# Editing a minibinder against a bacterial polyketide cyclase

The starting design was an 87-residue minibinder whose fourth strand paired with a strand of its target, a bacterial polyketide cyclase.

Target: MTPEQIVREFFEEVRSGNNPDYSNQLMAEQVLAHQIVSEVEQTVLRTPKDYAEHVREMIEAYGNFSLEIQEFLVQGNKVYVRWKQVGKHVGEIDGFPPTGLPVIEIASAVYKIENEKIAEYWIQIDRSGIQKQLESNKNIK

Starting design: GIKFKPMNLELHGGPVPIIVKQINLLSAEDAEDGIHYTVLLLVYFIKRGERREQVVILRMSKELYDEIMSSESPEKEFARLIKYLLQ

Modelled complex:
């Protein structure tokens, strides 16, 4: 499978929430998950099982969210994706109790492919936008 | 604004508290903006009655590392830094 095919399947099956355990087919045994933030550079080491559980936690918080790929660029063994996720606030998110209202995530990541598996990624999430929605939604309810 | 609570009372990136169990300084390097440390954390949390662990690697300034390690509870200060990282 090409880097493009691997990352497209990853989004269609795993990141979408449709089949979280398919991470075992697409991710290396240890994945470097770089969290791109300005406060402190940080990397989480994840197994495919860890990532599948992370996806299940997203479903518990956001329900059966939708995910739209807004940009998809391929250069060698690296794939850039930018997406828009629309979920429903059905579980606790960052200490905010559920409101039942929509929460939109806009995020991007670069995925690095080695040996036909995702080995490393750099993810950036509009966390301030999510926080503002959580605060605003709380005041409406 | 964003509320930063003690690691055992407010969940960061998930529904469970995060506990920093080990702090290992792995390396130091000179960068354009000063000396930076690579720090390995062993992070524990409990999910559905199961103890889970994750390795988190931080790259931070020497000044921030020294400030945290001189605090009353370095483990709690490191846990606060990784609040948004486990998402």
């Amino acid at each position: 499978m090409t880097p493009e095919q691997i990352v497209r399947e990853f989004f269609e099956e795993v990141r979408s929430g449709n089949n979280p355990d398919y991470s075992n087919q697409l991710m290396a045994e240890q994945v470097l998950a770089h969290q791109i933030v300005s406060e402190v550079e940080q990397t989480v080491l994840r197994t495919p099982k860890d990532y599948a559980e992370h996806v299940r936690e997203m479903i518990e918080a956001y329900g059966n969210f939708s995910l739209e790929i807004q940009e998809f660029l391929v250069q060698g063994n690296k794939v850039y994706v930018r997406w828009k996720q629309v979920g429903k606030h059905v579980g606790e998110i960052d200490g905010f109790p559920p409101t039942g209202l929509p929460v939109i995530e806009i995020a991007s990541a670069v995925y690095k492919i080695e040996n036909e598996k995702i080995a490393e990624y750099w993810i950036q999430i509009d966390r301030s936008g999510i926080q503002k929605q959580l605060e605003s939604n709380k005041n409406i309810k | 604004g964003i509320k930063f609570k003690p690691m055992n009372l407010e969940l960061h990136g998930g529904p469970v508290p995060i506990i920093v169990k080990q702090i290992n300084l792995l390396s130091a390097e000179d960068a354009e903006d000063g000396i930076h440390y690579t720090v390995l954390l062993l992070v524990y949390f409990i999910k559905r009655g199961e103890r889970r662990e994750q390795v988190v690697i931080l790259r931070m300034s020497k000044e921030l590392y020294d400030e945290i390690m001189s605090s009353e509870s370095p483990e709690k200060e490191f846990a606060r830094l990784i609040k948004y990282l486990l998402q």

Binder Val55, Ile57 and Arg59 made backbone hydrogen bonds with target Leu45, Thr43 and Glu41. The binder's second helix packed alongside, while its Lys47, Arg48 and Arg52 faced an acidic target helix. All structures were computed, and each effect reflects a model's assessment of the interface rather than a measurement.

## Trial 1: Arg48Val and Arg59Asp

Binder Arg48 had formed salt bridges with target Glu53 and Glu60, and Arg59 with target Glu41. The edited binder was predicted to bind far more loosely. It could not be placed reliably, but losing positive charge against an acidic surface was a plausible cause.

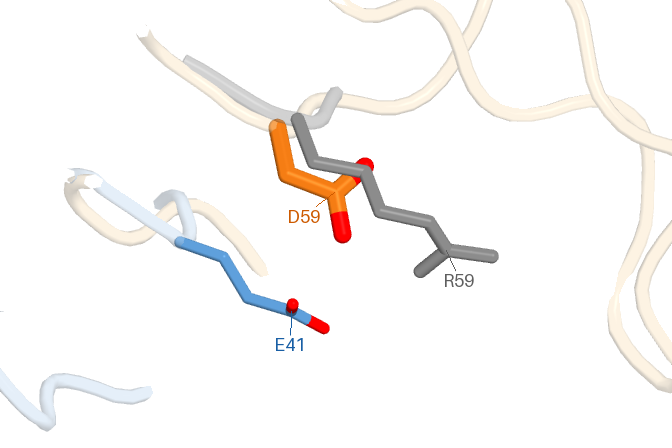
Arg59Asp overlaid on the earlier pose, with the old side chain gray, the new one orange and target Glu41 blue. In every panel, a dashed line is a polar contact in that particular model; the text counts only contacts that most of the models share.

## Trial 2: Ile2Met and Leu81Arg

Ile2 had no lasting contact, while helix residue Leu81 rested against target Val40. Swapping in these edits left a weaker predicted binder. Arg81 paired with target Glu39, which perhaps did not repay the lost hydrophobic packing.

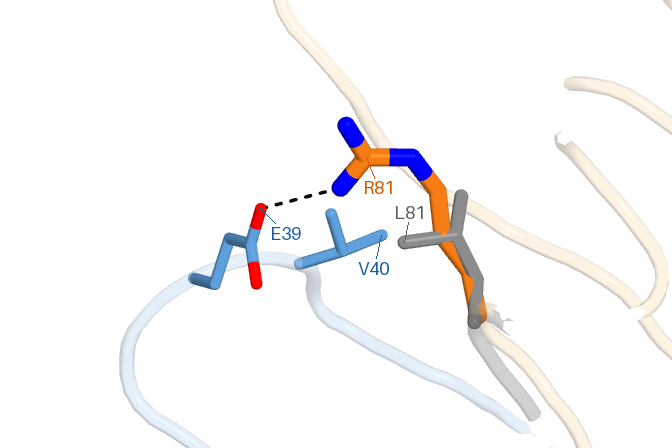
Leu81Arg beside target Glu39 and Val40.

## Trial 3: Arg59Lys and Leu85Ala

Arg59 had bridged to target Glu41, and Leu85 had touched target Gln35 and Gln42. Predicted binding went up, and both edits were kept. Lys59 retained the backbone bond without the salt bridge, and Ala85 still touched target Gln42. The smaller side chain may have let the helix settle better.

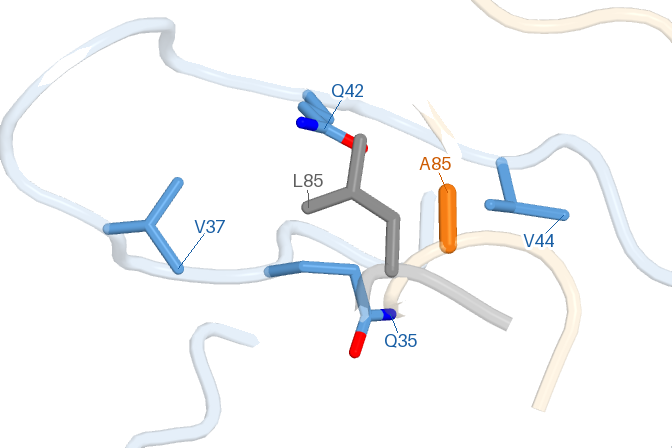
Leu85Ala among target Gln35, Val37, Gln42 and Val44.

## Trial 4: Glu10Gln and Ser61Arg

Glu10, on the first strand, had lain by target Glu92 and Asp94; Ser61 had no stable partner. The substitutions greatly enhanced predicted affinity and were carried forward. Gln10 touched target Gly95, while Arg61 made no steady contact. Relief of charge repulsion was a likely reason, though neither edit was tested alone.

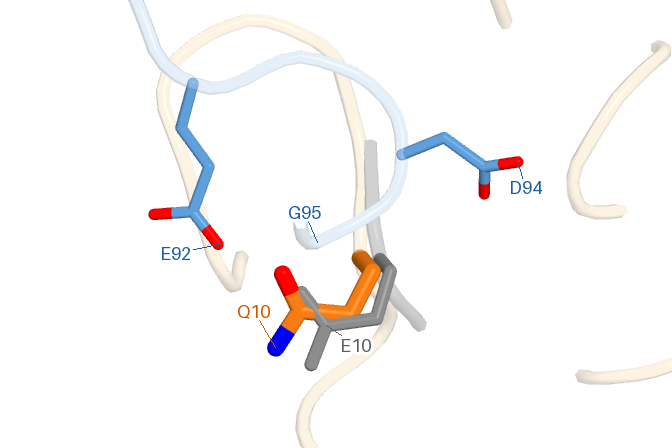
Glu10Gln near target Glu92, Asp94 and Gly95.

## Trial 5: Gln10Tyr, Lys47Arg and Ile57Thr

The old residues had met target Gly95, Glu57 and Thr43, respectively. Computed binding was judged worse than for the best design so far. Tyr10 shifted to target Asp94, Thr57 kept the backbone bond, and Arg47 kept the salt bridge but lost packing, which may have contributed.

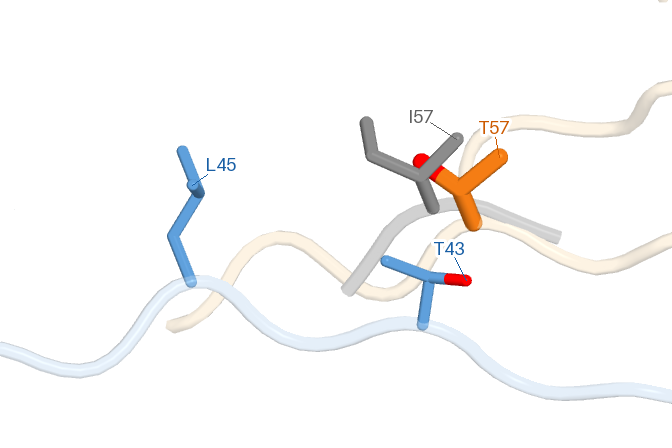
Ile57Thr opposite target Thr43 and Leu45.

## Trial 6: Lys47Phe, Leu86Phe and Gln87Arg

Lys47 had paired with target Glu57, while Leu86 and Gln87 only brushed the target. Modelled binding came out weaker. Both phenylalanines found packing, and Arg87 bridged to target Asp94 but approached target Arg127. That repulsion and the lost salt bridges of binder Lys47 and Lys83 probably outweighed the gains.

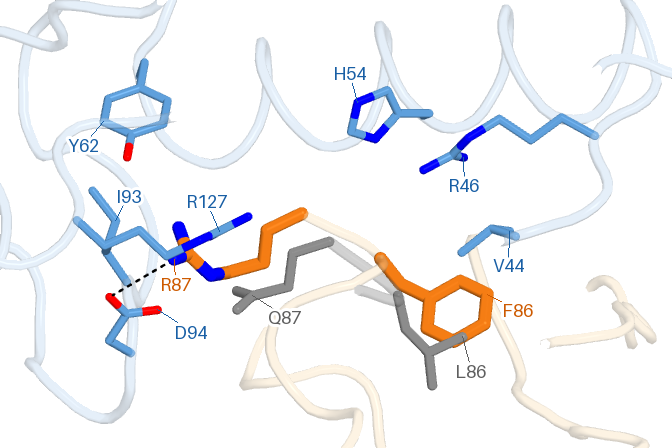
Gln87Arg and Leu86Phe with target residues including Val44, His54, Asp94 and Arg127.

## Trial 7: Arg48Ala, Lys59Met and Ala85Val

Arg48 had bridged to target Glu53 and Glu60, Lys59 had bonded to target Glu41, and Ala85 had touched target Gln35 and Gln42. This variant was predicted to bind much more loosely. Met59 preserved strand pairing and Val85 moved to target Val44, but Ala48 lost contact, again suggesting a need for positive charge.

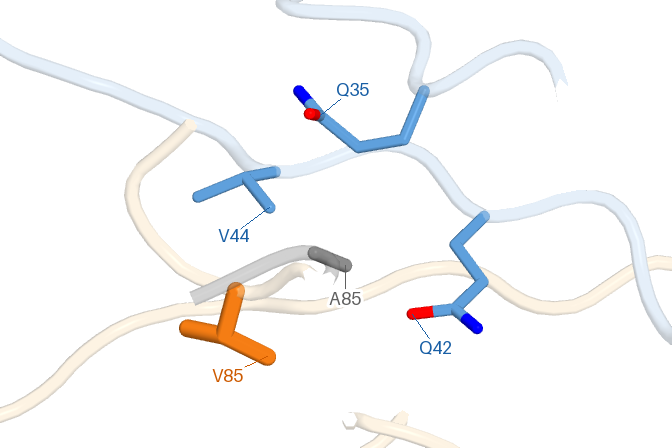
Ala85Val near target Gln35, Gln42 and Val44.

## Trial 8: Val55Gln and Ile82His

Val55 had paired with target Leu45, and Ile82 had grazed target Gln42. The swap gave a weaker binder in the model. Gln55 kept valine's contacts, and His82 hydrogen-bonded to target Gln42. Glutamine possibly suited the strand and its hydrophobic neighbour less well.

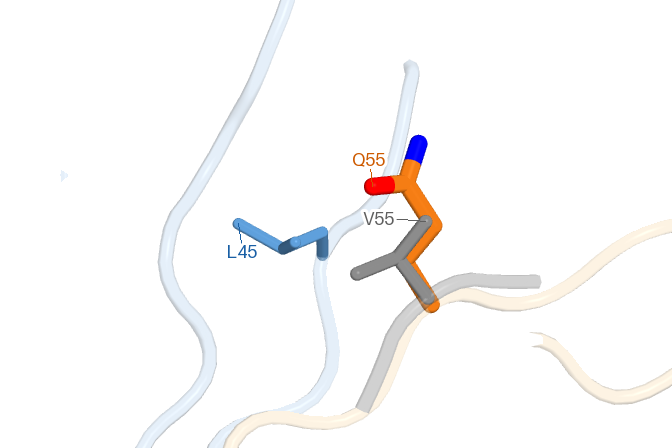
Val55Gln opposite target Leu45.

## Trial 9: Arg52Met, Leu81Phe and Ile82Val

Arg52 had bridged to target Glu57, Leu81 had contacted target Val40 and Gln42, and Ile82 had skimmed the latter. Predicted binding went down sharply. Met52 only brushed target Asp50, while Phe81 and Val82 lost target Gln42. The missing salt bridge was one likely contributor.

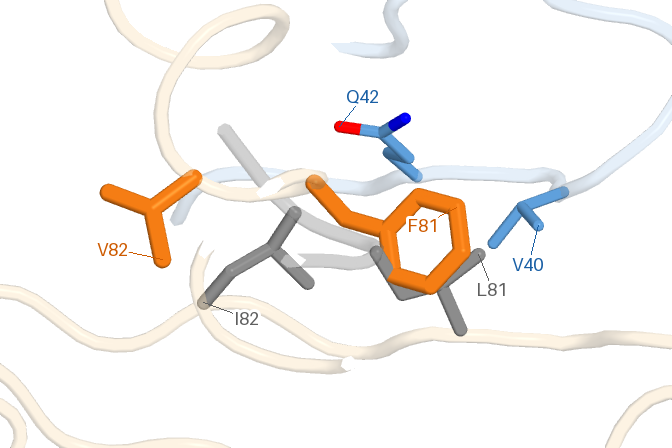
Leu81Phe and Ile82Val beside target Val40 and Gln42.

## Trial 10: Pro15Tyr and Val55Asp

Loop residue Pro15 had grazed target Glu92, and Val55 had lain against target Leu45. The substitutions greatly reduced computed affinity. Tyr15 found no partner, while Asp55 kept the pairing. Aspartate is a poor strand former and adds negative charge, either of which could have hurt.

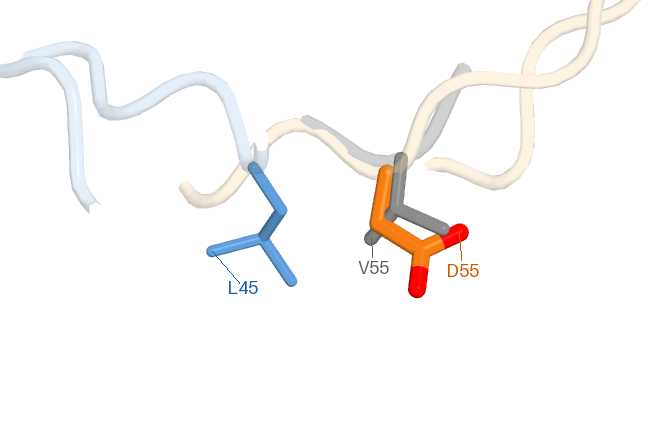
Val55Asp opposite target Leu45.

## Trial 11: Glu50Trp and Lys83Arg

Glu50 had scarcely reached target Lys49, whereas Lys83 had formed a salt bridge with target Asp94. Predicted binding was judged worse. Trp50 stayed peripheral and Arg83 lost the bridge, suggesting that geometry mattered as well as charge.

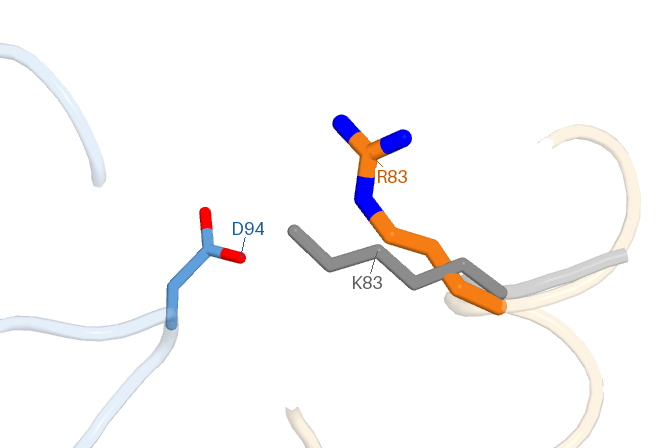
Lys83Arg near target Asp94.

## Trial 12: Lys59Tyr and Leu81Glu

Lys59 had contacted target Glu41, and Leu81 target Val40 and Gln42. Modelled binding came out far weaker. Tyr59 kept lysine's contacts, but Glu81 lost the packing against target Val40. Both edits also made the binder more negative, probably a liability here.

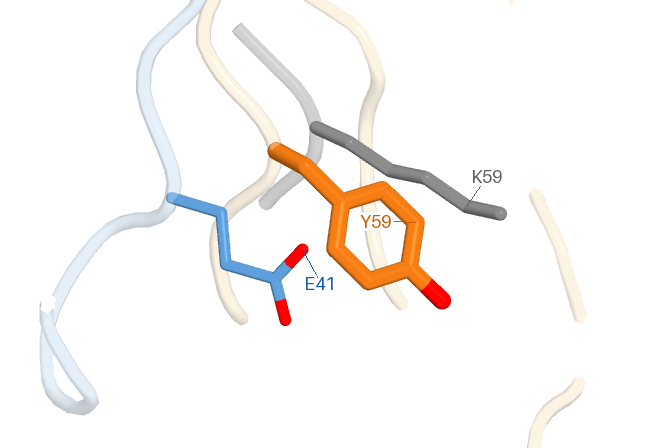
Lys59Tyr beside target Glu41.

## Trial 13: His12Trp and Ala85Tyr

Loop residue His12 had touched target Ala61 and Tyr62, and Ala85 target Gln35 and Gln42. The variant was expected to bind far more loosely. Trp12 spread along the target helix, and Tyr85 shifted to target Val44. Despite the broader contact, the bulky rings may have disturbed the fit.

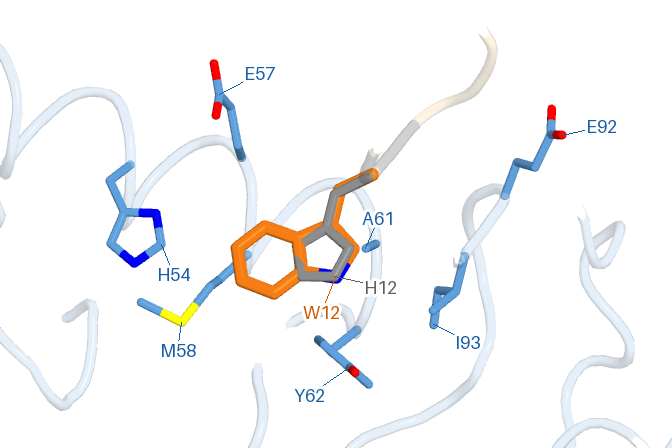
His12Trp with target residues including His54, Glu57, Met58, Ala61 and Tyr62.

## Trial 14: Leu40Ala, Phe45Tyr and Ile57Thr

Leu40 and Phe45, on the third strand, had no lasting target contact, and Ile57 had paired with target Thr43. Swapping in these edits left a stronger predicted binder, and all were kept. Their own contacts were unchanged and did not explain the gain. Binder His12 and Gly13 made new hydrogen bonds to target Glu92 and Asp94, so the effect may have been indirect.

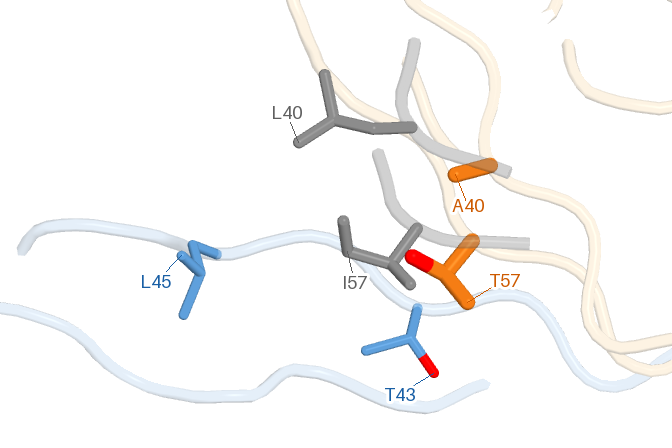
Ile57Thr and Leu40Ala with target Thr43 and Leu45.

## Trial 15: Lys47Arg, Ile82Val and Ala85Gly

Lys47 had bridged to target Glu53 and Glu57, while Ile82 and Ala85 lightly touched the target around Gln42. Predicted binding went down relative to the best design so far. Val82 and Gly85 stayed marginal, and Arg47 bridged only to target Glu57. Besides that loss, glycine may have loosened the helix.

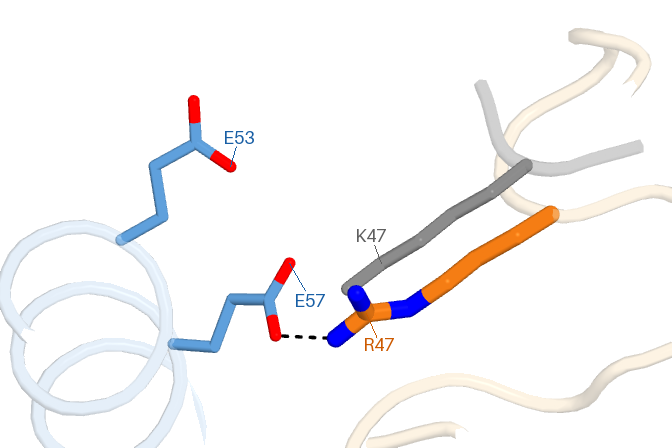
Lys47Arg facing target Glu53 and Glu57.

## Trial 16: Gln54Met and Arg61Lys

Gln54 had rested on target Val44, and Arg61 by now bridged to target Glu39. The substitutions sharply reduced predicted affinity. Neither new residue held a contact, and the hydrogen bonds gained in trial 14 disappeared; together these losses probably explained the drop.

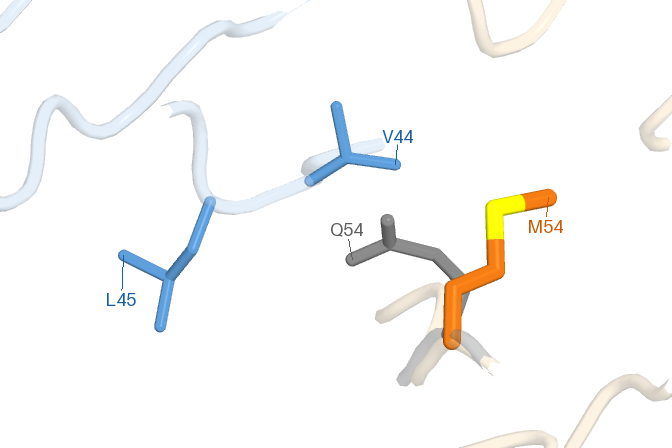
Gln54Met near target Val44 and Leu45.

## Trial 17: Arg48Gly, Val56Leu and Lys83Arg

Arg48 had bridged to target Glu57 and Glu60, Val56 had touched target Val44, and Lys83 had paired with target Asp94. Computed binding was judged far worse. Leu56 merely grazed target Thr43, while Gly48 and Arg83 disengaged, making the lost salt bridges a likely cause.

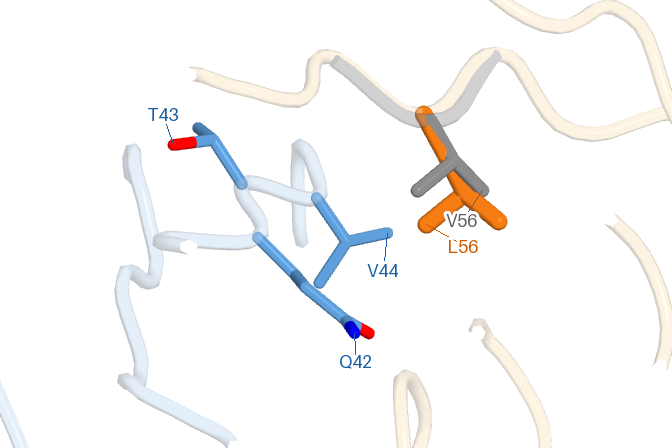
Val56Leu opposite target Gln42, Thr43 and Val44.

## The resulting design

The overall best came from trial 14 and carried Glu10Gln, Leu40Ala, Phe45Tyr, Ile57Thr, Arg59Lys, Ser61Arg and Leu85Ala. Its interface was modelled confidently, and its predicted binding far exceeded that of the start.

Final design: GIKFKPMNLQLHGGPVPIIVKQINLLSAEDAEDGIHYTVALLVYYIKRGERREQVVTLKMRKELYDEIMSSESPEKEFARLIKYALQ

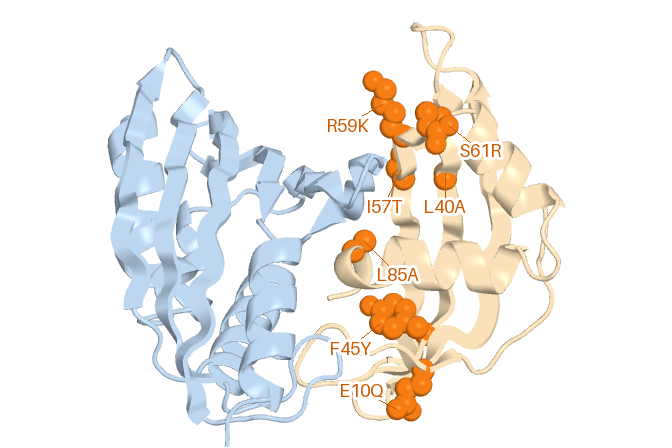
The final complex, with the target pale blue, the binder pale orange and side chains changed from the start as orange spheres.

## What the predictions favored

The predictions favored a binder strand paired with target Glu41 and Thr43 through the backbone of positions 57 and 59. Around it, binder Gln54 and Val56 covered target Val44, and binder Leu58 and Met60 covered target Val40. Positive side chains matched the acidic patches: Lys47, Arg48 and Arg52 at target Glu53, Glu57 and Glu60, Arg61 at target Glu39, and Lys83 at target Asp94. Binder His12, Gly13 and Tyr84 added hydrogen bonds to the target's Glu92–Asp94 loop. The favored design also had neutral glutamine at binder position 10, valine at 55, leucine at 81 and a small alanine at 85.

The predictions disfavored variants that stripped charge from binder positions 47, 48 or 52, put acids at 55, 59 or 81, or placed large rings at 12 and 85. Even exchanges between lysine and arginine at 47, 61 and 83 appeared only in variants with weaker predicted binding. Because edits always came in groups, each single-position preference remains an inference.